A surface built largely from β-strands poses an awkward chemical problem when hydrophobic side chains lie among charged and polar ones. A binder has to cover the greasy parts while giving the polar groups it shields from water something in return. Here that surface belonged to the bacterial UPF0235 protein BWZ02_01255, and the binder was a 119-residue nanobody. Every statement about binding rests on a prediction, and the structures too were computed rather than measured.

Target sequence: MSTSPNPAAANTPAWLRPHSNGVLLRLHVQPRAGRTEVCGEFGDRLKLRVAGPPVDNKANREIIAFLAKALAVSRGEITIVRGETGRDKDVLAHGVTAAAAAAALRT

Starting nanobody: QVQLVESGGGLVQAGGSLRLSCGASGTDSIILLMGWYRQASGKQRELVASITSEGRIQYADSVKGRFTISRDNAKNTVYLQMNSLKPEDTAVYYCKAFVEYGDDFNLYWGQGTQVTVSS

Residues are numbered sequentially along each chain, without any antibody numbering scheme. At each step, a script mutated the best design so far, the incumbent, and the mutant was compared with it.

The first step was L107H, and the mutant looked like a step backward in predicted binding. The binder's Leu107, in the CDR3 loop, had rested against the target's Asn21. Histidine put a polar ring in place of a flexible hydrocarbon, which may have fitted less well, but the mutant could not be placed reliably on the target. The starting design remained the incumbent.

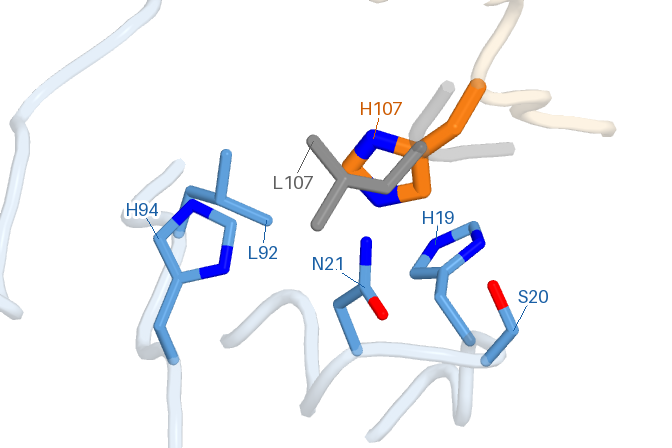
L107H near the target's His19, Ser20, Asn21, Leu92 and His94, with the old side chain in gray, the new one in orange and target residues in blue. Dashes in these pictures mark polar contacts in a single prediction; the text follows the consensus of the predictions, so the two can differ.

With L32W/T52M/F105R, the complex was predicted to be far less stable. The binder's Leu32 in CDR1 had touched the target's Val81 and Arg82, Thr52 in CDR2 had grazed the strand from Thr79 to Val81, and Phe105 in CDR3 had lain against Arg17 and Leu24. Added bulk, or a positive charge near Arg17, could have been responsible, but no dependable structure emerged to distinguish them.

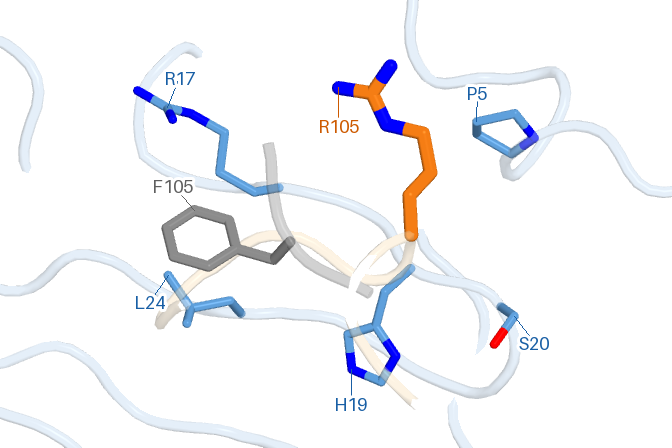
F105R, laid onto the earlier design's pose, near the target's Arg17, His19 and Leu24.

When L32Y/L107N was introduced, predicted binding weakened. Both binder leucines, one against the target's Val81 and Arg82 and the other against Asn21, gave way to more polar side chains. Losing their hydrocarbon surfaces was a plausible cost, although the mutant's position on the target was too uncertain to check.

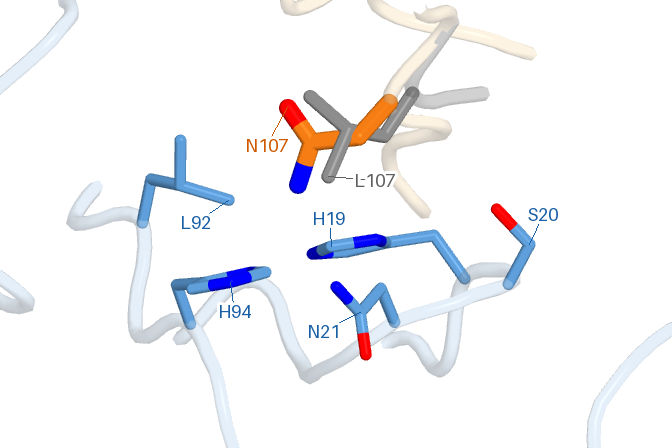
L107N, laid onto the earlier design's pose, near the target's His19, Ser20 and Asn21.

The S50N/K96L mutant looked like an improvement in the prediction and became the incumbent. Neither original binder residue had made a steady contact. Asn50 in CDR2, longer than serine, now hydrogen-bonded to the target's Thr79, while Leu96 in CDR3 brushed His94. The binder's Leu33 also reached Val81, and its framework residues Tyr37 and Leu47 met His94 and Gly76, respectively. The pair seemed to seat the nanobody more closely, though this step could not divide the credit.

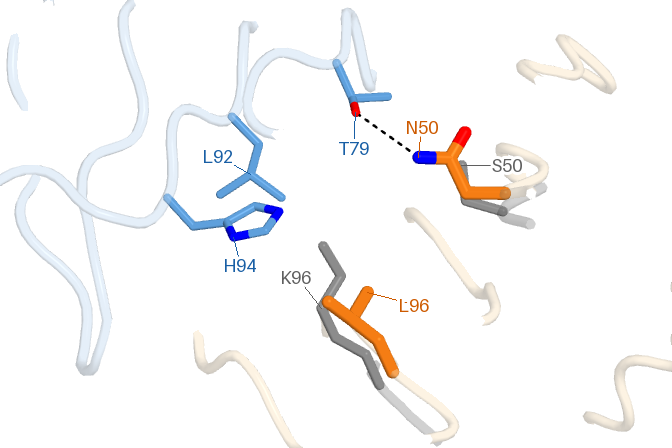
S50N/K96L with the target's Thr79, Leu92 and His94.

Adding R56P/F98I/F105I gave a complex expected to be much less stable, with no trustworthy binding geometry. The binder's Arg56 in CDR2 had formed a salt bridge with the target's Glu84, which proline could not do. Phe98 in CDR3 had spanned His19, Leu24, Val81 and Leu92, and Phe105 had touched Leu24. Isoleucine kept both positions hydrophobic but lacked a broad, flat ring. Any of these losses might have mattered.

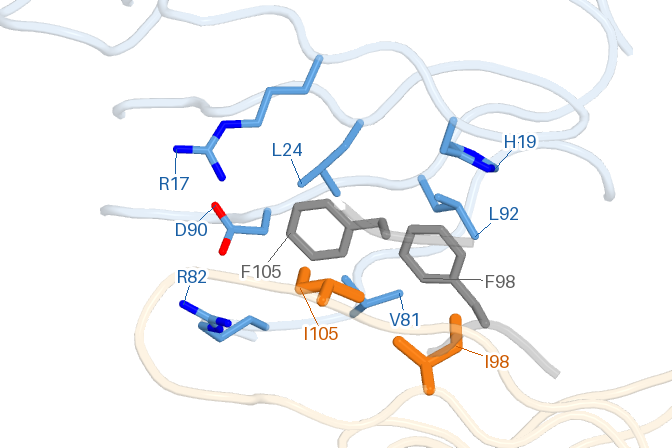
F98I/F105I with the target's Arg17, His19, Leu24, Val81 and Leu92.

When Y101R entered the incumbent, predicted binding improved greatly, and the mutation was carried forward. Neither tyrosine nor arginine at this CDR3 position held a steady contact with the target, so the contacts did not explain the gain. An effect on loop shape or longer-range electrostatics was possible, but only a guess.

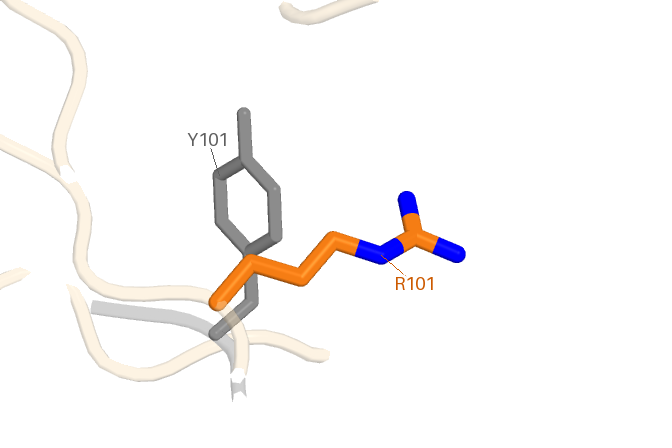
Y101R, with no target residue close enough to be drawn.

The single mutant F105H looked like a large setback in modelled binding. The binder's Phe105 had touched both Arg17 and Leu24 of the target, whereas the smaller, more polar histidine kept only Leu24. The backbone hydrogen bond from the binder's Leu107 to the target's Ser20 also disappeared, suggesting that the disturbance spread along CDR3.

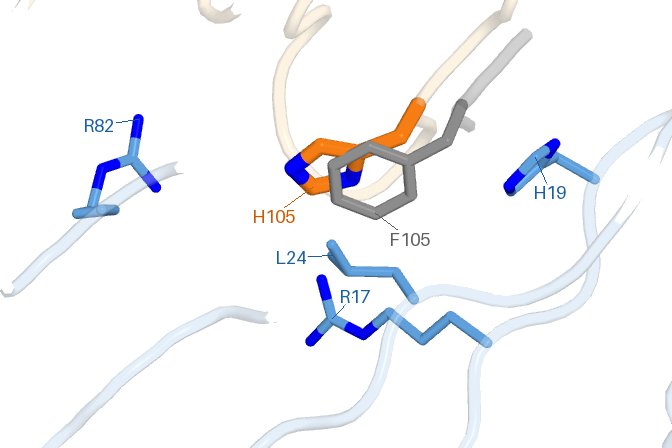
F105H with the target's Arg17, His19, Leu24 and Arg82.

With Q58N/D104Y/F105H, the predicted complex was more stable, and all three mutations passed into the incumbent. The binder's His105 again touched only the target's Leu24. In CDR2, Gln58 had skimmed Arg75, Gly76, Ile78 and Thr79, while the shorter Asn58 skimmed just Thr79. Neither aspartate nor tyrosine at CDR3 position 104 had a lasting contact. Since F105H alone had fared badly, one or both companions apparently compensated, in a way the contacts did not reveal. A mutation's effect can depend heavily on its company.

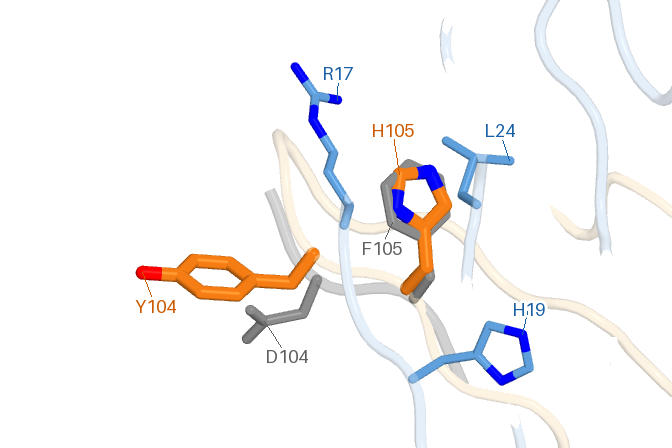
D104Y/F105H with the target's Arg17, His19 and Leu24.

Introducing S53I/E100T/H105D weakened predicted binding sharply. In the binder, Ile53 lost the light touch that serine had made on the target's Val81, and Thr100 reduced a salt bridge with Arg82 to a hydrogen bond. Asp105 gained a salt bridge with Arg17 but abandoned Leu24. The binder's Leu107 also lost contact with Asn21 and His94, and its Glu54 came close to the like-charged Glu84 of the target. One new ion pair apparently could not pay for all this.

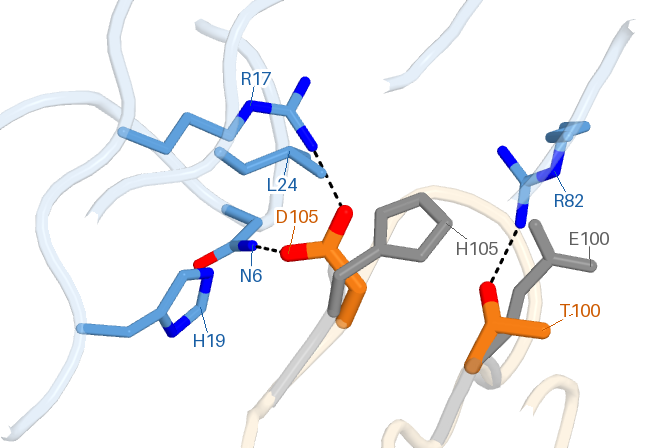
E100T/H105D near the target's Arg17, Leu24 and Arg82, with the old binder laid onto the new pose.

The L33V/F98Y/E100Q mutant looked far worse in the prediction and could not be positioned with any certainty. Each mutation was chemically modest. Valine shortened the binder's CDR1 contact with the target's Thr79 and Val81, tyrosine added a hydroxyl to the ring over the Leu24, Val81 and Leu92 patch, and glutamine removed the charge that had paired with Arg82. Their separate costs remained unknown.

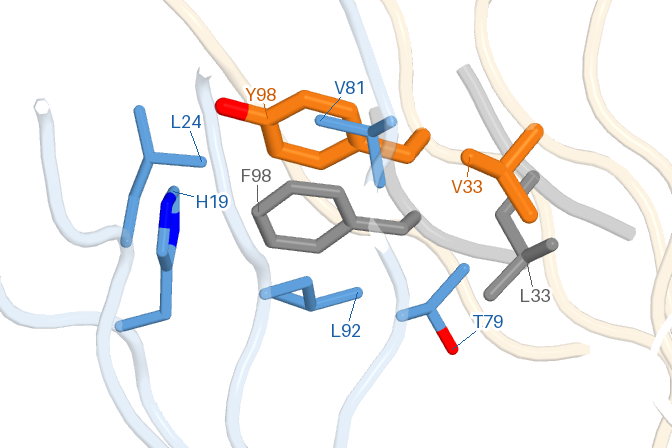
L33V/F98Y with the target's His19, Leu24, Thr79, Val81 and Leu92.

Given L107I, the complex was expected to be far less stable. The binder's Leu107 had nestled against the target's His19, Asn21 and His94, with a backbone hydrogen bond to Ser20. Isoleucine kept those side-chain contacts and added Leu92, but the Ser20 bond was lost, as was the one from the binder's Tyr37 to the backbone of the target's Gly76. Isoleucine branches closer to the main chain and may have shifted it. Together with the histidine result, this suggested a need for leucine's particular shape.

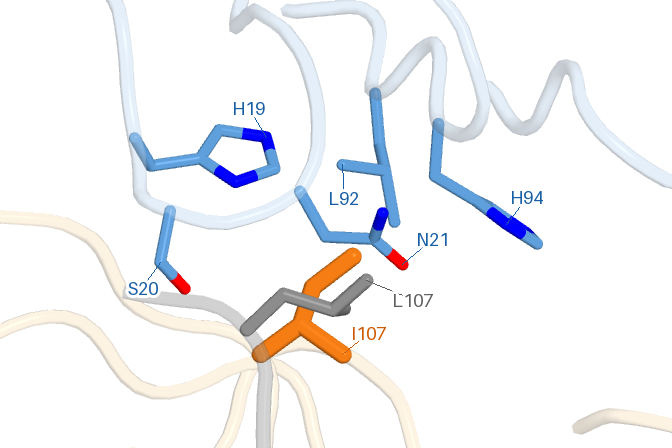
L107I with the target's His19, Ser20, Asn21, Leu92 and His94.

When the reversion N50S was introduced, modelled binding fell steeply. Serine lost the hydrogen bond to the target's Thr79. The binder's Leu33 also came away from Thr79 and Val81, and its Leu107 from Asn21. This step isolated one half of the earlier S50N/K96L pair, and it suggested that the asparagine helped hold a much wider area in place.

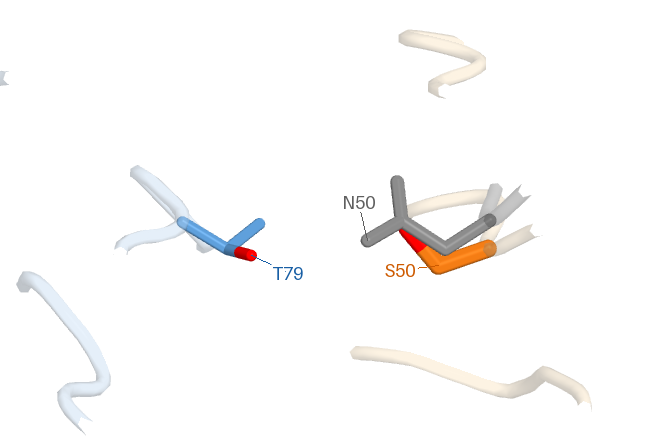
N50S beside the target's Thr79.

The L96K/H105F/L107D mutant looked like a long step backward in predicted affinity. The binder's Lys96 still brushed the target's His94, and Phe105 still met Leu24, much as their predecessors had. Asp107, however, only grazed His19 and Ser20, while the binder's Tyr37 lost its hold on Gly76 and His94, and Leu47 left Gly76. A short, charged side chain at 107 was the likeliest culprit, given the other results there, but it was not tested alone.

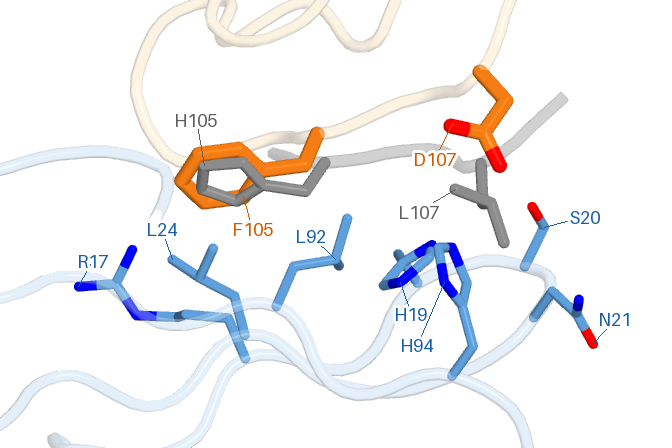
H105F/L107D with the target's His19, Ser20, Asn21, Leu24 and His94.

With T52S/R56D, the computed complex was much less stable, and its arrangement was unclear. Serine removed a methyl group from a binder residue that had only skirted the target's Thr79, Ile80 and Val81. Aspartate reversed the charge of the binder's Arg56, the salt-bridge partner of the target's Glu84. Repulsion was the natural suspect, although the serine could not be cleared.

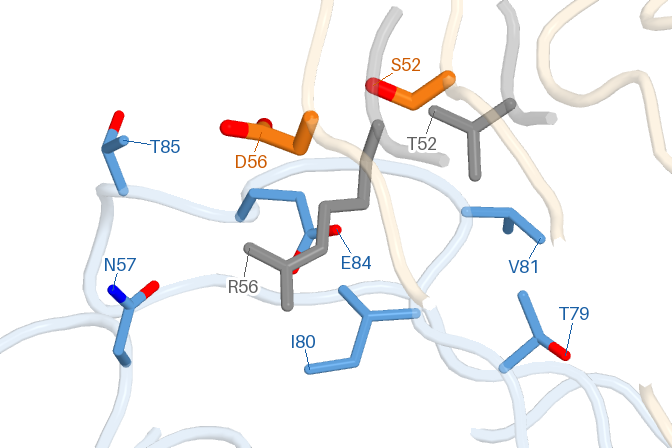
T52S/R56D with the target's Thr79, Ile80, Val81 and Glu84.

When N50S/L96K/F98L was introduced, predicted binding was greatly weakened and no credible complex formed in the model. The mutations removed the binder's hydrogen-bonding amide at the target's Thr79, returned a charge beside His94, and shrank the side chain covering His19, Leu24, Val81 and Leu92. Because N50S had been so costly alone, this result said little about the other two.

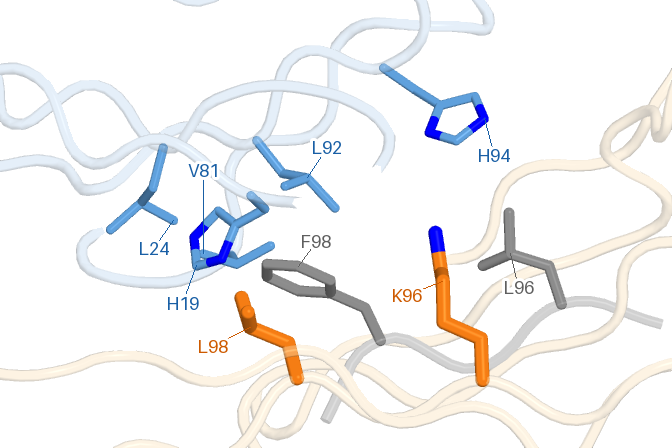
L96K/F98L with the target's His19, Leu24, Val81, Leu92 and His94.

The L33I mutant looked much poorer in the prediction. The binder's Leu33 had lain across the target's Thr79 and Val81, and its isomer left the docking unresolved. Isoleucine, like the valine tried earlier, branches at the first side-chain carbon, so it may have fitted this strand badly or altered the shape of CDR1. Equal size and similar greasiness were apparently not enough.

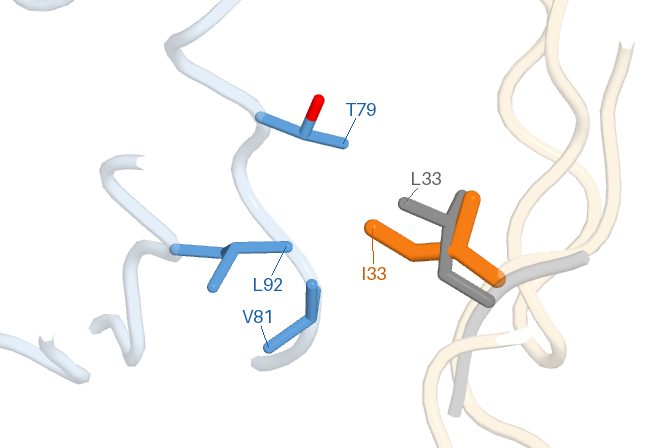
L33I with the target's Thr79, Val81 and Leu92.

With L96W/F98I, the complex was predicted to be far less stable, and no reliable placement was found. Tryptophan brought a bulky ring to a binder position that had only lightly met the target's His94, while isoleucine replaced the ring covering His19, Leu24, Val81 and Leu92. Crowding at one position and lost coverage at the other were both plausible.

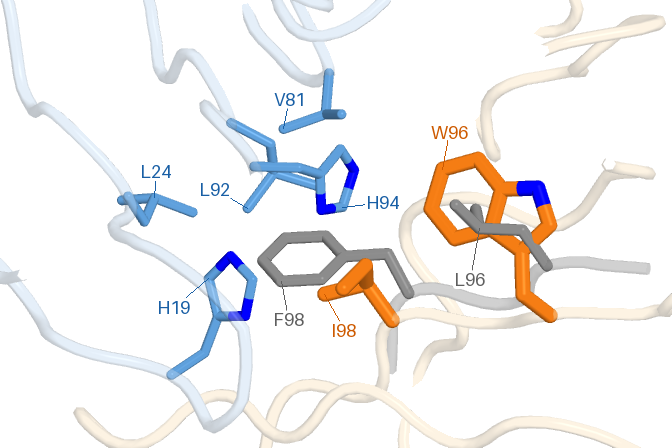
L96W/F98I with the target's His19, Leu24, Val81, Leu92 and His94.

The best design overall therefore carried S50N/Q58N/K96L/Y101R/D104Y/F105H. Its predicted binding was far better than that of the starting nanobody, and its interface was modelled with confidence.

Final nanobody: QVQLVESGGGLVQAGGSLRLSCGASGTDSIILLMGWYRQASGKQRELVANITSEGRINYADSVKGRFTISRDNAKNTVYLQMNSLKPEDTAVYYCLAFVERGDYHNLYWGQGTQVTVSS

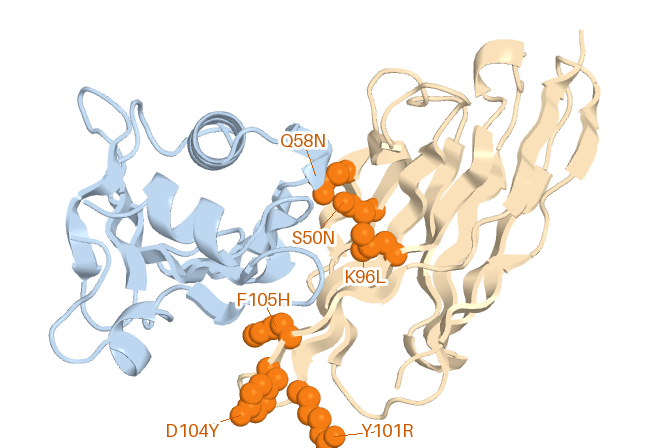
The whole final complex, with the target in pale blue, the binder in pale orange and the side chains that differ from the start as orange spheres.

Against this target, the predictions favored a closely fitted hydrophobic center. The binder's Phe98 covered the target's His19, Leu24, Val81 and Leu92, Leu32 met Val81, Leu33 spanned Thr79 and Val81, and Leu107 fitted beside His19, Asn21 and His94. Single mutations supported leucine specifically at 33 and 107, and asparagine at 50 for its bond to Thr79. The case for Phe98 was less direct, since every replacement came with other mutations. The framework contributed too, with Tyr37 and Trp109 at the target's His94, and Tyr37 and Leu47 at Gly76.

Around that center, the favored design paired opposite charges, with the binder's Arg56 against the target's Glu84, Glu100 against Arg82, and Asp103 against Arg17. It kept a ring at 105 over Leu24, though histidine there was favored only alongside Q58N/D104Y. Arg101 was strongly preferred to tyrosine despite having no steady partner. The predictions argued against β-branched residues at 33 and 107, polar residues at 107 and serine at 50, and, more tentatively, against replacing Phe98 or removing the charges at 56 and 100.